Interviewer: A glutamate on one of the target's helices meets a glutamine, a tyrosine and an arginine from the binder, a nanobody. The target is geranylgeranyl pyrophosphate synthase from Bacillales, possibly just one domain of it.

Target sequence: MNNIVEVAIPEWFENDELVALSTIVDKQDAAVGVLLAGDNLDKQRSYLPVVRVYLITLQNGKYEFAKEVSAFSFNSKEEAVRFTTKFSNYSTIELFVDLFKEQINIAI

Starting nanobody: DVQLQASGGGSVQAGGSLRLSCVASQNVSSFNQLGWYRQVPGSQRERVALIFQGNAQYAGSVEGRFTISRDNAKNSIYLQMNNLKPEDSAVYYCRASDFTIYWGQGTQVTVSS

Modelled complex:
Amino acid sequence: MNNIVEVAIPEWFENDELVALSTIVDKQDAAVGVLLAGDNLDKQRSYLPVVRVYLITLQNGKYEFAKEVSAFSFNSKEEAVRFTTKFSNYSTIELFVDLFKEQINIAI
Amino acid sequence: DVQLQASGGGSVQAGGSLRLSCVASQNVSSFNQLGWYRQVPGSQRERVALIFQGNAQYAGSVEGRFTISRDNAKNSIYLQMNNLKPEDSAVYYCRASDFTIYWGQGTQVTVSS
Repeated sequence: MNNIVEVAIPEWFENDELVALSTIVDKQDAAVGVLLAGDNLDKQRSYLPVVRVYLITLQNGKYEFAKEVSAFSFNSKEEAVRFTTKFSNYSTIELFVDLFKEQINIAI
Repeated sequence: DVQLQASGGGSVQAGGSLRLSCVASQNVSSFNQLGWYRQVPGSQRERVALIFQGNAQYAGSVEGRFTISRDNAKNSIYLQMNNLKPEDSAVYYCRASDFTIYWGQGTQVTVSS
């Protein structure tokens, strides 16, 4: 809703059956953004639902996938959805800070 | 449960046009991604077009000839196919996703030379 940006969705993303959940672009530094993706949210594979965090970078007016920077497993789709919706108004810096905290908490 | 109903396929001669429609059972504005795919028997489905965050992307083989669009008031996704070629013959499927991936049943497009 708030971060309407043009992102080139690569074919491997869809071939891996990932779904794009949201994009977050820093208004003060639009060169870098984040895309949150759902993986196995309906539990059709043997692993838990995952939210994957991709760094995206602006290339010639369009964001391109750069790398996966983190991934979080959840016990249910509903928990994964709640996780992704809390970031809807974040800046990129706020998002990375909170993701770092969540990664520490999940690992502990 | 979300349902997608694709229609508008048919037979045309090369150079002709067709418009495919896909009606969703829920508001199409609630999906994060909308798309059209096609499959020839014995091959994997290939992406033809998608809309993500209001921006369209196309396979190179159809760029400039095909246009994907949506009509939120009609809960519909369209694929306008112009200057059709025999290699465009396939079963066409619409796809939508929010937190789940949904597929429509296919509609056959046959382009004769």

Designer: That glutamate is E14, numbering straight along each chain rather than by an antibody scheme. Around it lie hydrophobic residues, exposed backbone and more acidic side chains. Every structure and outcome here is computed, and nothing is measured.

Interviewer: The first mutation is D to N at position 98, in CDR3, where the aspartate only grazes the target's V19, A20 and L21. How would you characterise its effect?

Designer: Favourable: predicted binding improves, and this becomes the best design so far. The asparagine is just as peripheral, and the binder's Q53 loses a hydrogen bond to the target's V5 backbone. Contacts don't explain the gain, though shedding negative charge near an acidic surface may help.

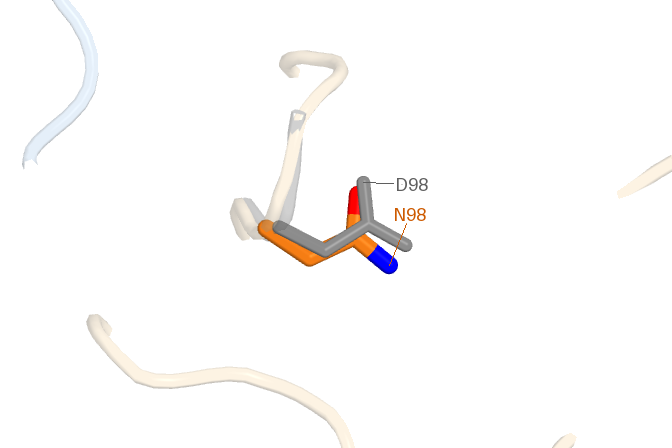
D to N at position 98, with the old side chain gray, the new one orange, and no target residue near enough to appear in blue. The close-ups each come from a single predicted structure, whose polar contacts are dashed; the description keeps to bonds found in a majority of the models.

Interviewer: Also in CDR3, T100 rests against the target's D42 and hydrogen bonds to it. If the binder carried T to I at position 100, would binding get stronger?

Designer: No, it is predicted to stay about the same, so the threonine remains. Isoleucine keeps the contact without the hydrogen bond, suggesting that bond is dispensable.

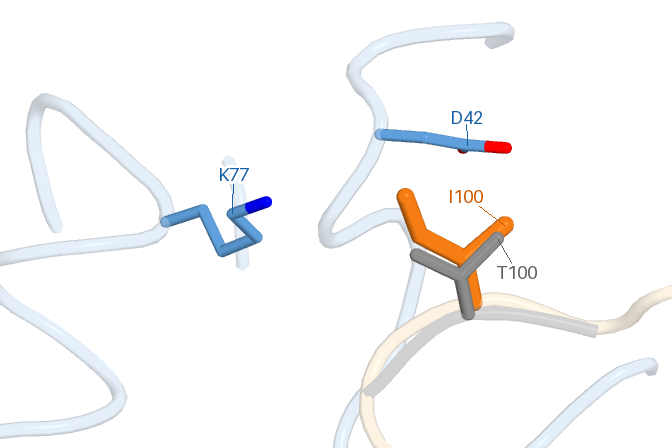
T to I at position 100, with the target's D42 and K77.

Interviewer: In CDR1, Q33 hydrogen bonds to the target's E14. Does binding survive Q to M at position 33 intact?

Designer: Yes, and it improves in the prediction, so we keep it. Methionine lies against the target's F13 and E14. The binder's R47 shifts its packing from E14 to E11 and gains a hydrogen bond to the P10 backbone. With other polar partners available to E14, a flexible nonpolar side chain probably serves better here.

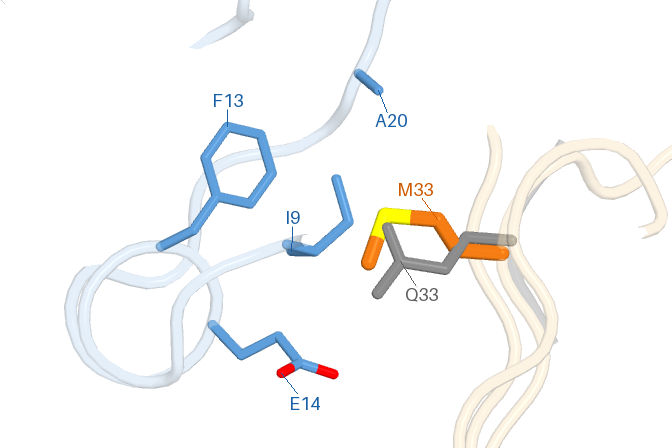
Q to M at position 33, with the target's I9, F13, E14 and A20.

Interviewer: Q57, in CDR2, touches the target's A8 and I9 and hydrogen bonds to the I9 backbone. Could Q to A at position 57 boost affinity?

Designer: No, it is predicted to reduce binding, and the glutamine stays. Alanine makes no lasting contact, presumably because it lacks both the reach and the amide to engage that loop.

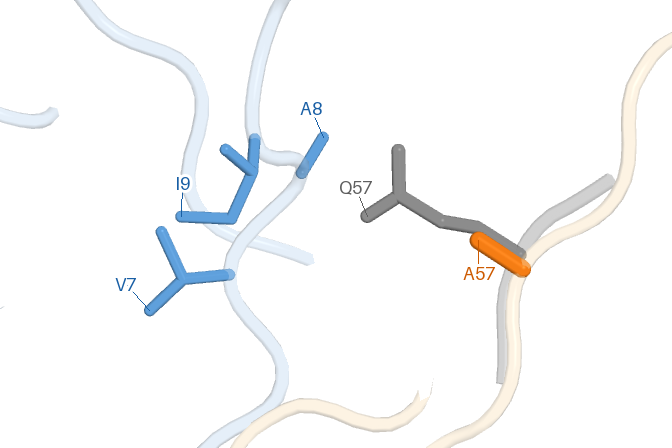
Q to A at position 57, with the target's V7, A8 and I9.

Interviewer: I101, in CDR3, sits against the target's E17 and V19. What is the expected outcome of I to V at position 101?

Designer: Probably diminished binding, so we keep isoleucine. Valine only brushes V19, and the binder's R95 loses its salt bridge to E14. One carbon less seems enough to loosen the local fit.

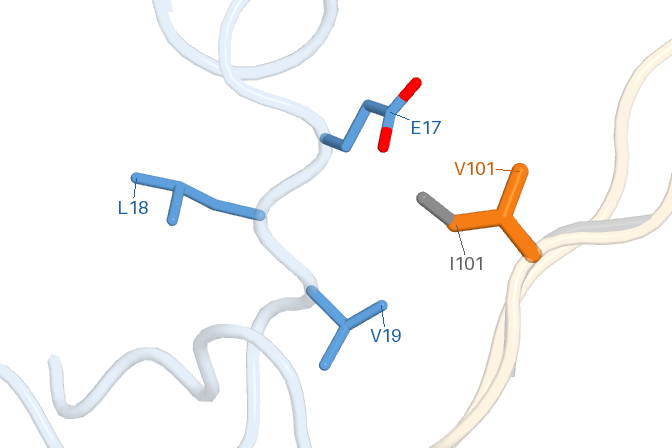
I to V at position 101, with the target's E17, L18 and V19.

Interviewer: This round combines R to Y at position 95, F to H at position 99 and T to V at position 100. The old residues supply the E14 salt bridge, packing against L21 and V81, and the D42 hydrogen bond, respectively. How would you characterise the effect?

Designer: Very unfavourable: predicted binding suffers badly, and the set is dropped. The binder has no reliable placement, so there are no new contacts to read. Losing the positive charge or making position 99 more polar could matter, but the mutations can't be separated.

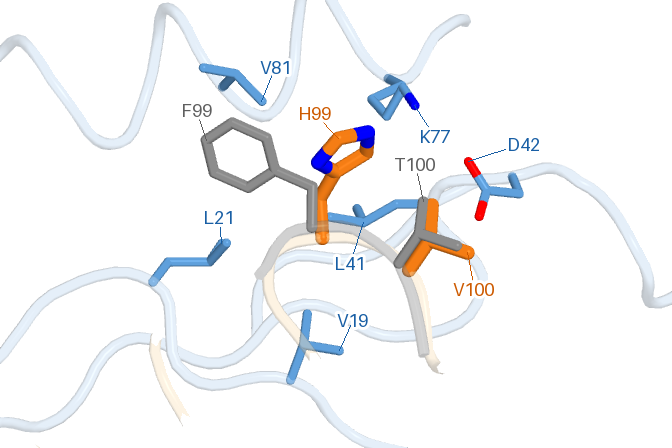
F to H at position 99 and T to V at position 100, laid onto the earlier pose, with the target's V19, L21, L41, D42, K77 and V81.

Interviewer: L50, in CDR2, contacts the target's I9 and E14. With L to N at position 50, would binding get stronger?

Designer: No, modelled binding stays about level, and leucine is retained. Asparagine hydrogen bonds to E14, and the binder's R47 backbone bonds to E11. However, the I9 contact goes, as do M33's contact with F13 and the hydrogen bonds from R47 to P10 and Q53 to T23. Gains and losses apparently cancel.

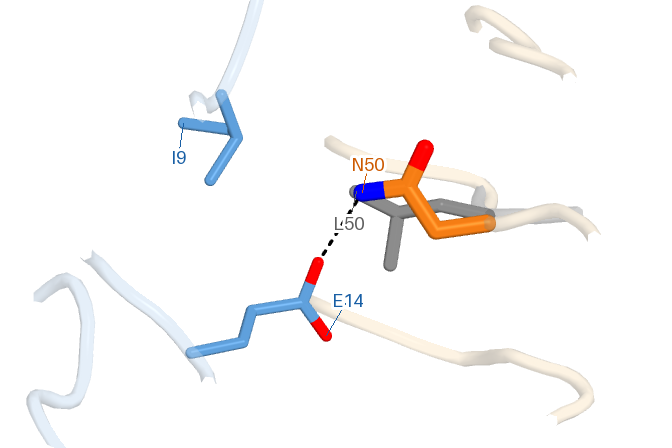
L to N at position 50, with the target's I9 and E14.

Interviewer: Next come N to R at position 32, R to K at position 95 and F to Y at position 99. N32, in CDR1, hydrogen bonds to the target's A20 backbone, R95 pairs with E14, and F99 touches L21 and V81. Does binding survive intact?

Designer: Yes, and it is predicted to improve, giving a new best design so far. R32 lies along L21 and bonds to its backbone, K95 keeps the salt bridge, and Y99 adds L41. Q53 regains its bond to V5, while M33 leaves F13 and R47 loses its P10 bond and E11 packing. Broader hydrophobic coverage may explain the gain, but no single mutation can take the credit.

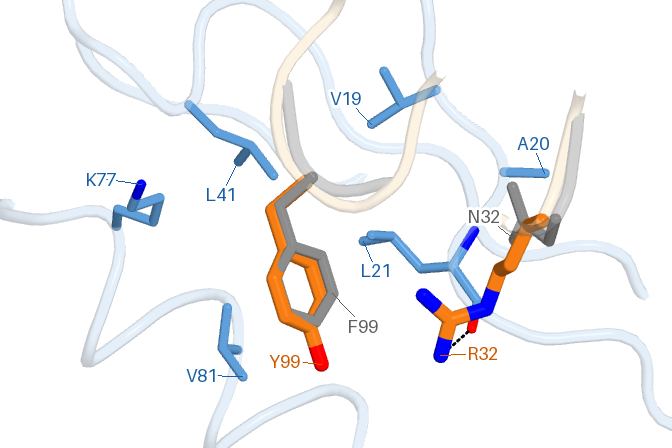
F to Y at position 99 and N to R at position 32, with the target's V19, A20, L21, L41, K77 and V81.

Interviewer: Y99 now covers the target's L21, L41 and V81. Could Y to L at position 99 boost affinity?

Designer: No, predicted binding stays about level, so tyrosine remains. Leucine keeps L41 and V81 and trades L21 for K77, while the binder's R32 gains a bond to the A20 backbone. This patch seems to accept hydrophobic bulk with or without a ring.

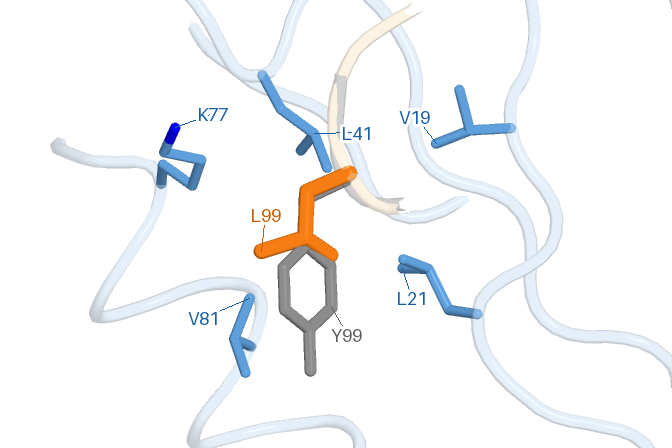
Y to L at position 99, with the target's V19, L21, L41, K77 and V81.

Interviewer: Take N to H at position 55, K to N at position 95 and I to V at position 101. N55, in CDR2, touches the target's E6, K95 pairs with E14, and I101 meets E17 and V19. What is the expected outcome?

Designer: Probably much diminished binding, and none is kept. No dependable bound arrangement emerges. The valine was already unfavourable alone, and asparagine cannot form the salt bridge, so both are suspects. The histidine's part is unknown.

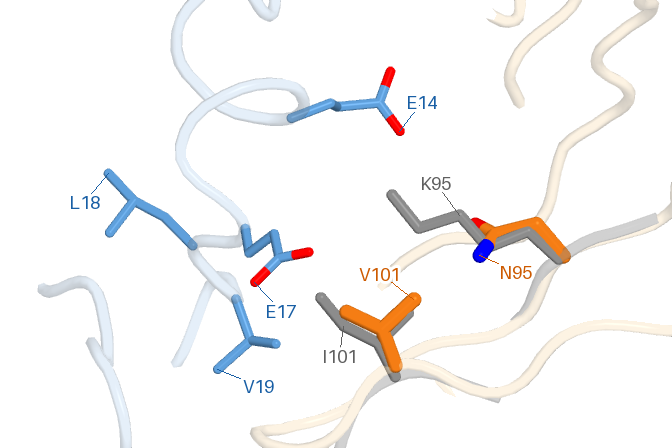
I to V at position 101 and K to N at position 95, laid onto the earlier pose, with the target's E14, E17, L18 and V19.

Interviewer: T100 still touches and hydrogen bonds to the target's D42. How would you characterise T to R at position 100?

Designer: Strongly unfavourable: predicted binding drops steeply, so threonine stays. Arginine touches D42 but forms neither a hydrogen bond nor a salt bridge. The binder's M33 gains contact with F13 and V19, and Y99 with K77, so contacts alone don't explain the drop. A long, positive side chain may sit poorly near the target's K77.

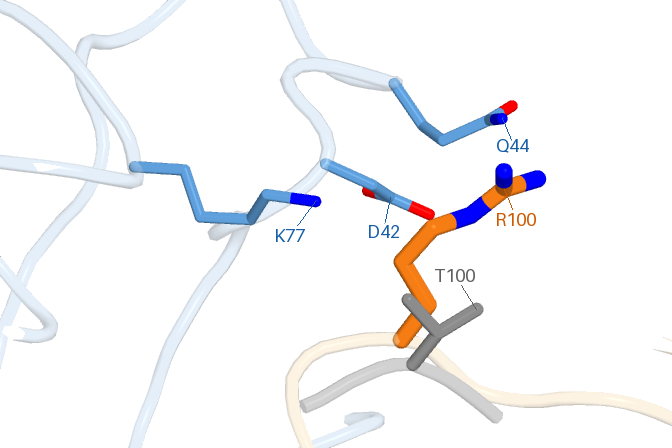
T to R at position 100, with the target's D42, Q44 and K77.

Interviewer: L50 now touches just the target's I9. If the binder carried L to F at position 50, would binding get stronger?

Designer: No, it is predicted to weaken sharply, and we keep leucine. Phenylalanine reaches both I9 and E14. Since the smaller asparagine was tolerated, I suspect the ring crowds the space around the glutamate.

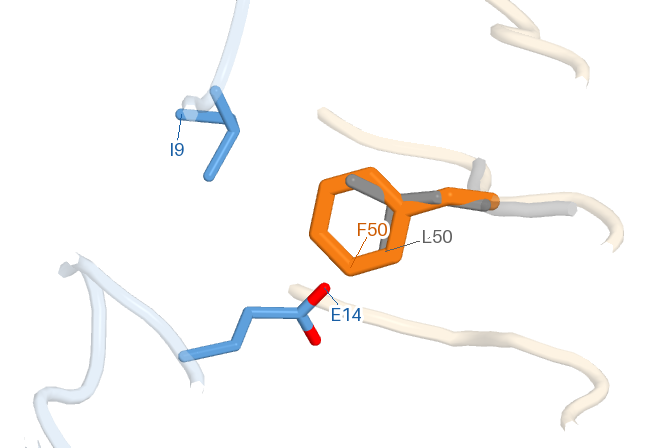
L to F at position 50, with the target's I9 and E14.

Interviewer: T to I at position 100 returns, now on the updated design, where threonine still bonds to the target's D42. Does binding survive intact?

Designer: Yes, the prediction is about unchanged, and so the best design so far stands. Isoleucine again touches D42 without a hydrogen bond. Set beside arginine, this suggests a compact, uncharged side chain matters more than the hydroxyl.

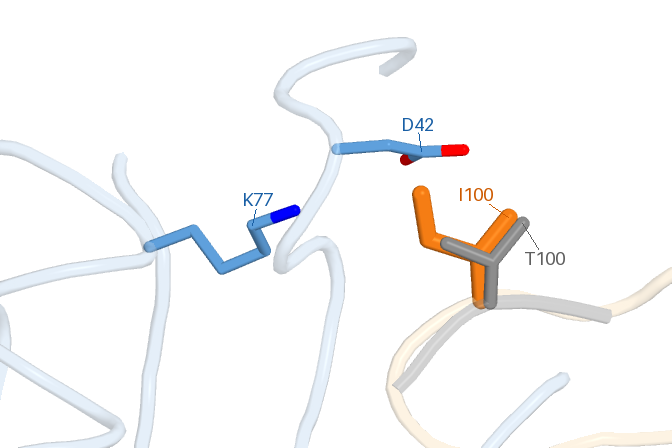
T to I at position 100 on the updated design, with the target's D42 and K77.

Interviewer: F52, in CDR2, nestles among the target's V7, I9, A20 and L35. Could F to Q at position 52 boost affinity?

Designer: No, it is expected to reduce binding greatly, and is discarded. The binder no longer settles convincingly on the target. Those residues are all nonpolar, and an amide is probably a poor substitute for the ring that fills the space between them.

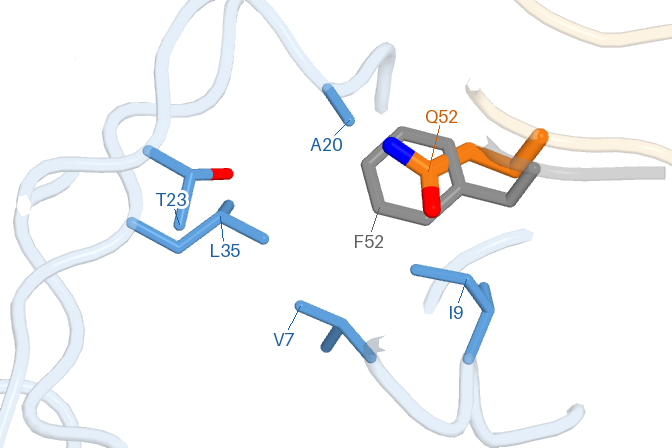
F to Q at position 52, with the target's V7, I9, A20, T23 and L35.

Interviewer: Now F to M at position 52, N to K at position 55 and Y to R at position 99. F52 occupies that nonpolar cluster, N55 touches the target's E6, and Y99 covers L21, L41 and V81. What is the expected outcome?

Designer: Probably far weaker binding, so nothing carries forward. The complex is too uncertain to assign contacts. Disturbing both hydrophobic patches is a plausible cause, but this doesn't tell us how methionine or lysine would fare alone.

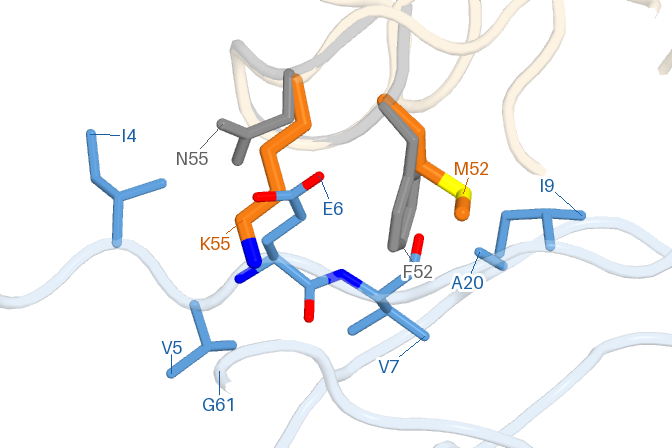
F to M at position 52 and N to K at position 55, laid onto the earlier pose, with target residues including E6, V7, I9 and A20.

Interviewer: Consider M to L at position 33, L to F at position 50 and K to N at position 95. M33 touches the target's I9 and E14, L50 touches I9, and K95 pairs with E14. How would you characterise the effect?

Designer: Very unfavourable: predicted binding suffers heavily, with no trustworthy placement, and the set is rejected. The phenylalanine was damaging alone, and removing the salt bridge may add to that. Leucine at 33 can't be judged separately.

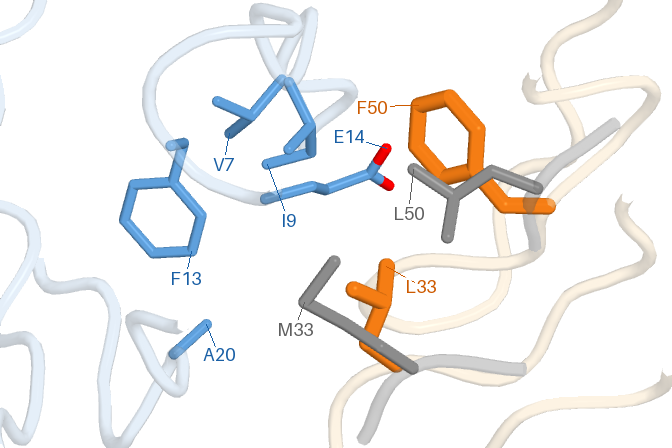
M to L at position 33 and L to F at position 50, with the target's V7, I9, F13, E14 and A20.

Interviewer: I101 still lies against the target's E17 and V19. With I to F at position 101, would binding get stronger?

Designer: No, modelled binding weakens, and isoleucine stays. The ring keeps E17 but loses V19. Both a smaller and a larger replacement give up close contact with V19, so the shape of isoleucine probably matters.

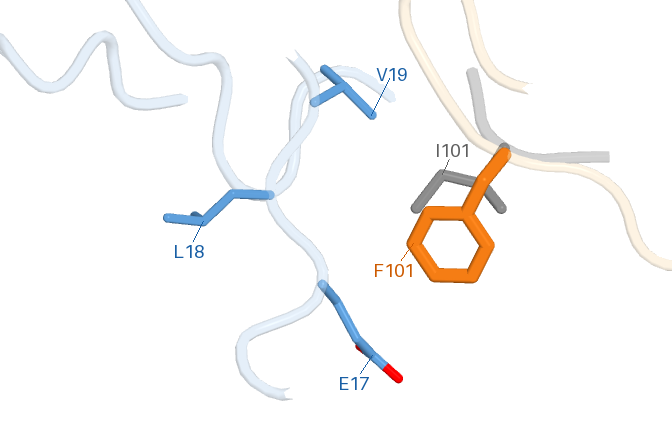
I to F at position 101, with the target's E17, L18 and V19.

Interviewer: Which design comes out best overall?

Designer: The one from round eight, with D to N at position 98, Q to M at 33, N to R at 32, R to K at 95 and F to Y at 99. Its interface is confidently modelled, and its predicted binding is far better than at the start.

Final nanobody: DVQLQASGGGSVQAGGSLRLSCVASQNVSSFRMLGWYRQVPGSQRERVALIFQGNAQYAGSVEGRFTISRDNAKNSIYLQMNNLKPEDSAVYYCKASNYTIYWGQGTQVTVSS

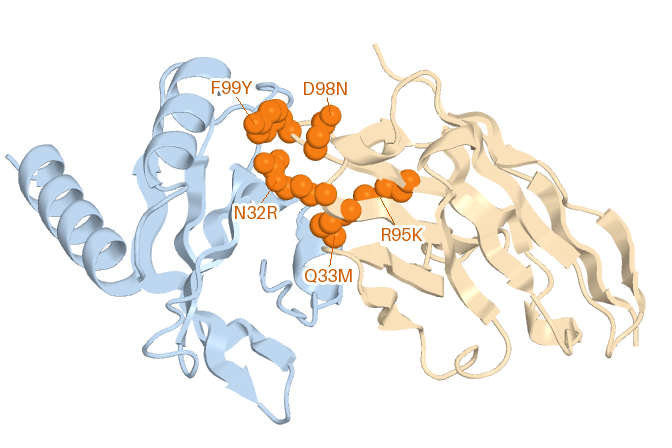
The whole final complex, with the target pale blue, the binder pale orange and the side chains that differ from the start as orange spheres.

Interviewer: What does this target want from a binder?

Designer: The predictions favor hydrophobic side chains that fit closely: phenylalanine at binder position 52 among the target's V7, I9, A20 and L35, tyrosine or leucine at 99 against L41 and V81, and isoleucine at 101 against V19. They favor methionine at 33 beside E14, and glutamine at 57 to reach the I9 backbone.

The best design also surrounds E14 with the framework's Y37 and R47 plus K95, and sets R32 against L21, though none of these is tested alone. Uncharged residues look preferable at 98 and 100. The changes to avoid are a bulky ring at 50 or 101, a polar replacement at 52, shortening 57 or 101, arginine at 100 and, less certainly, losing the positive charge at 95.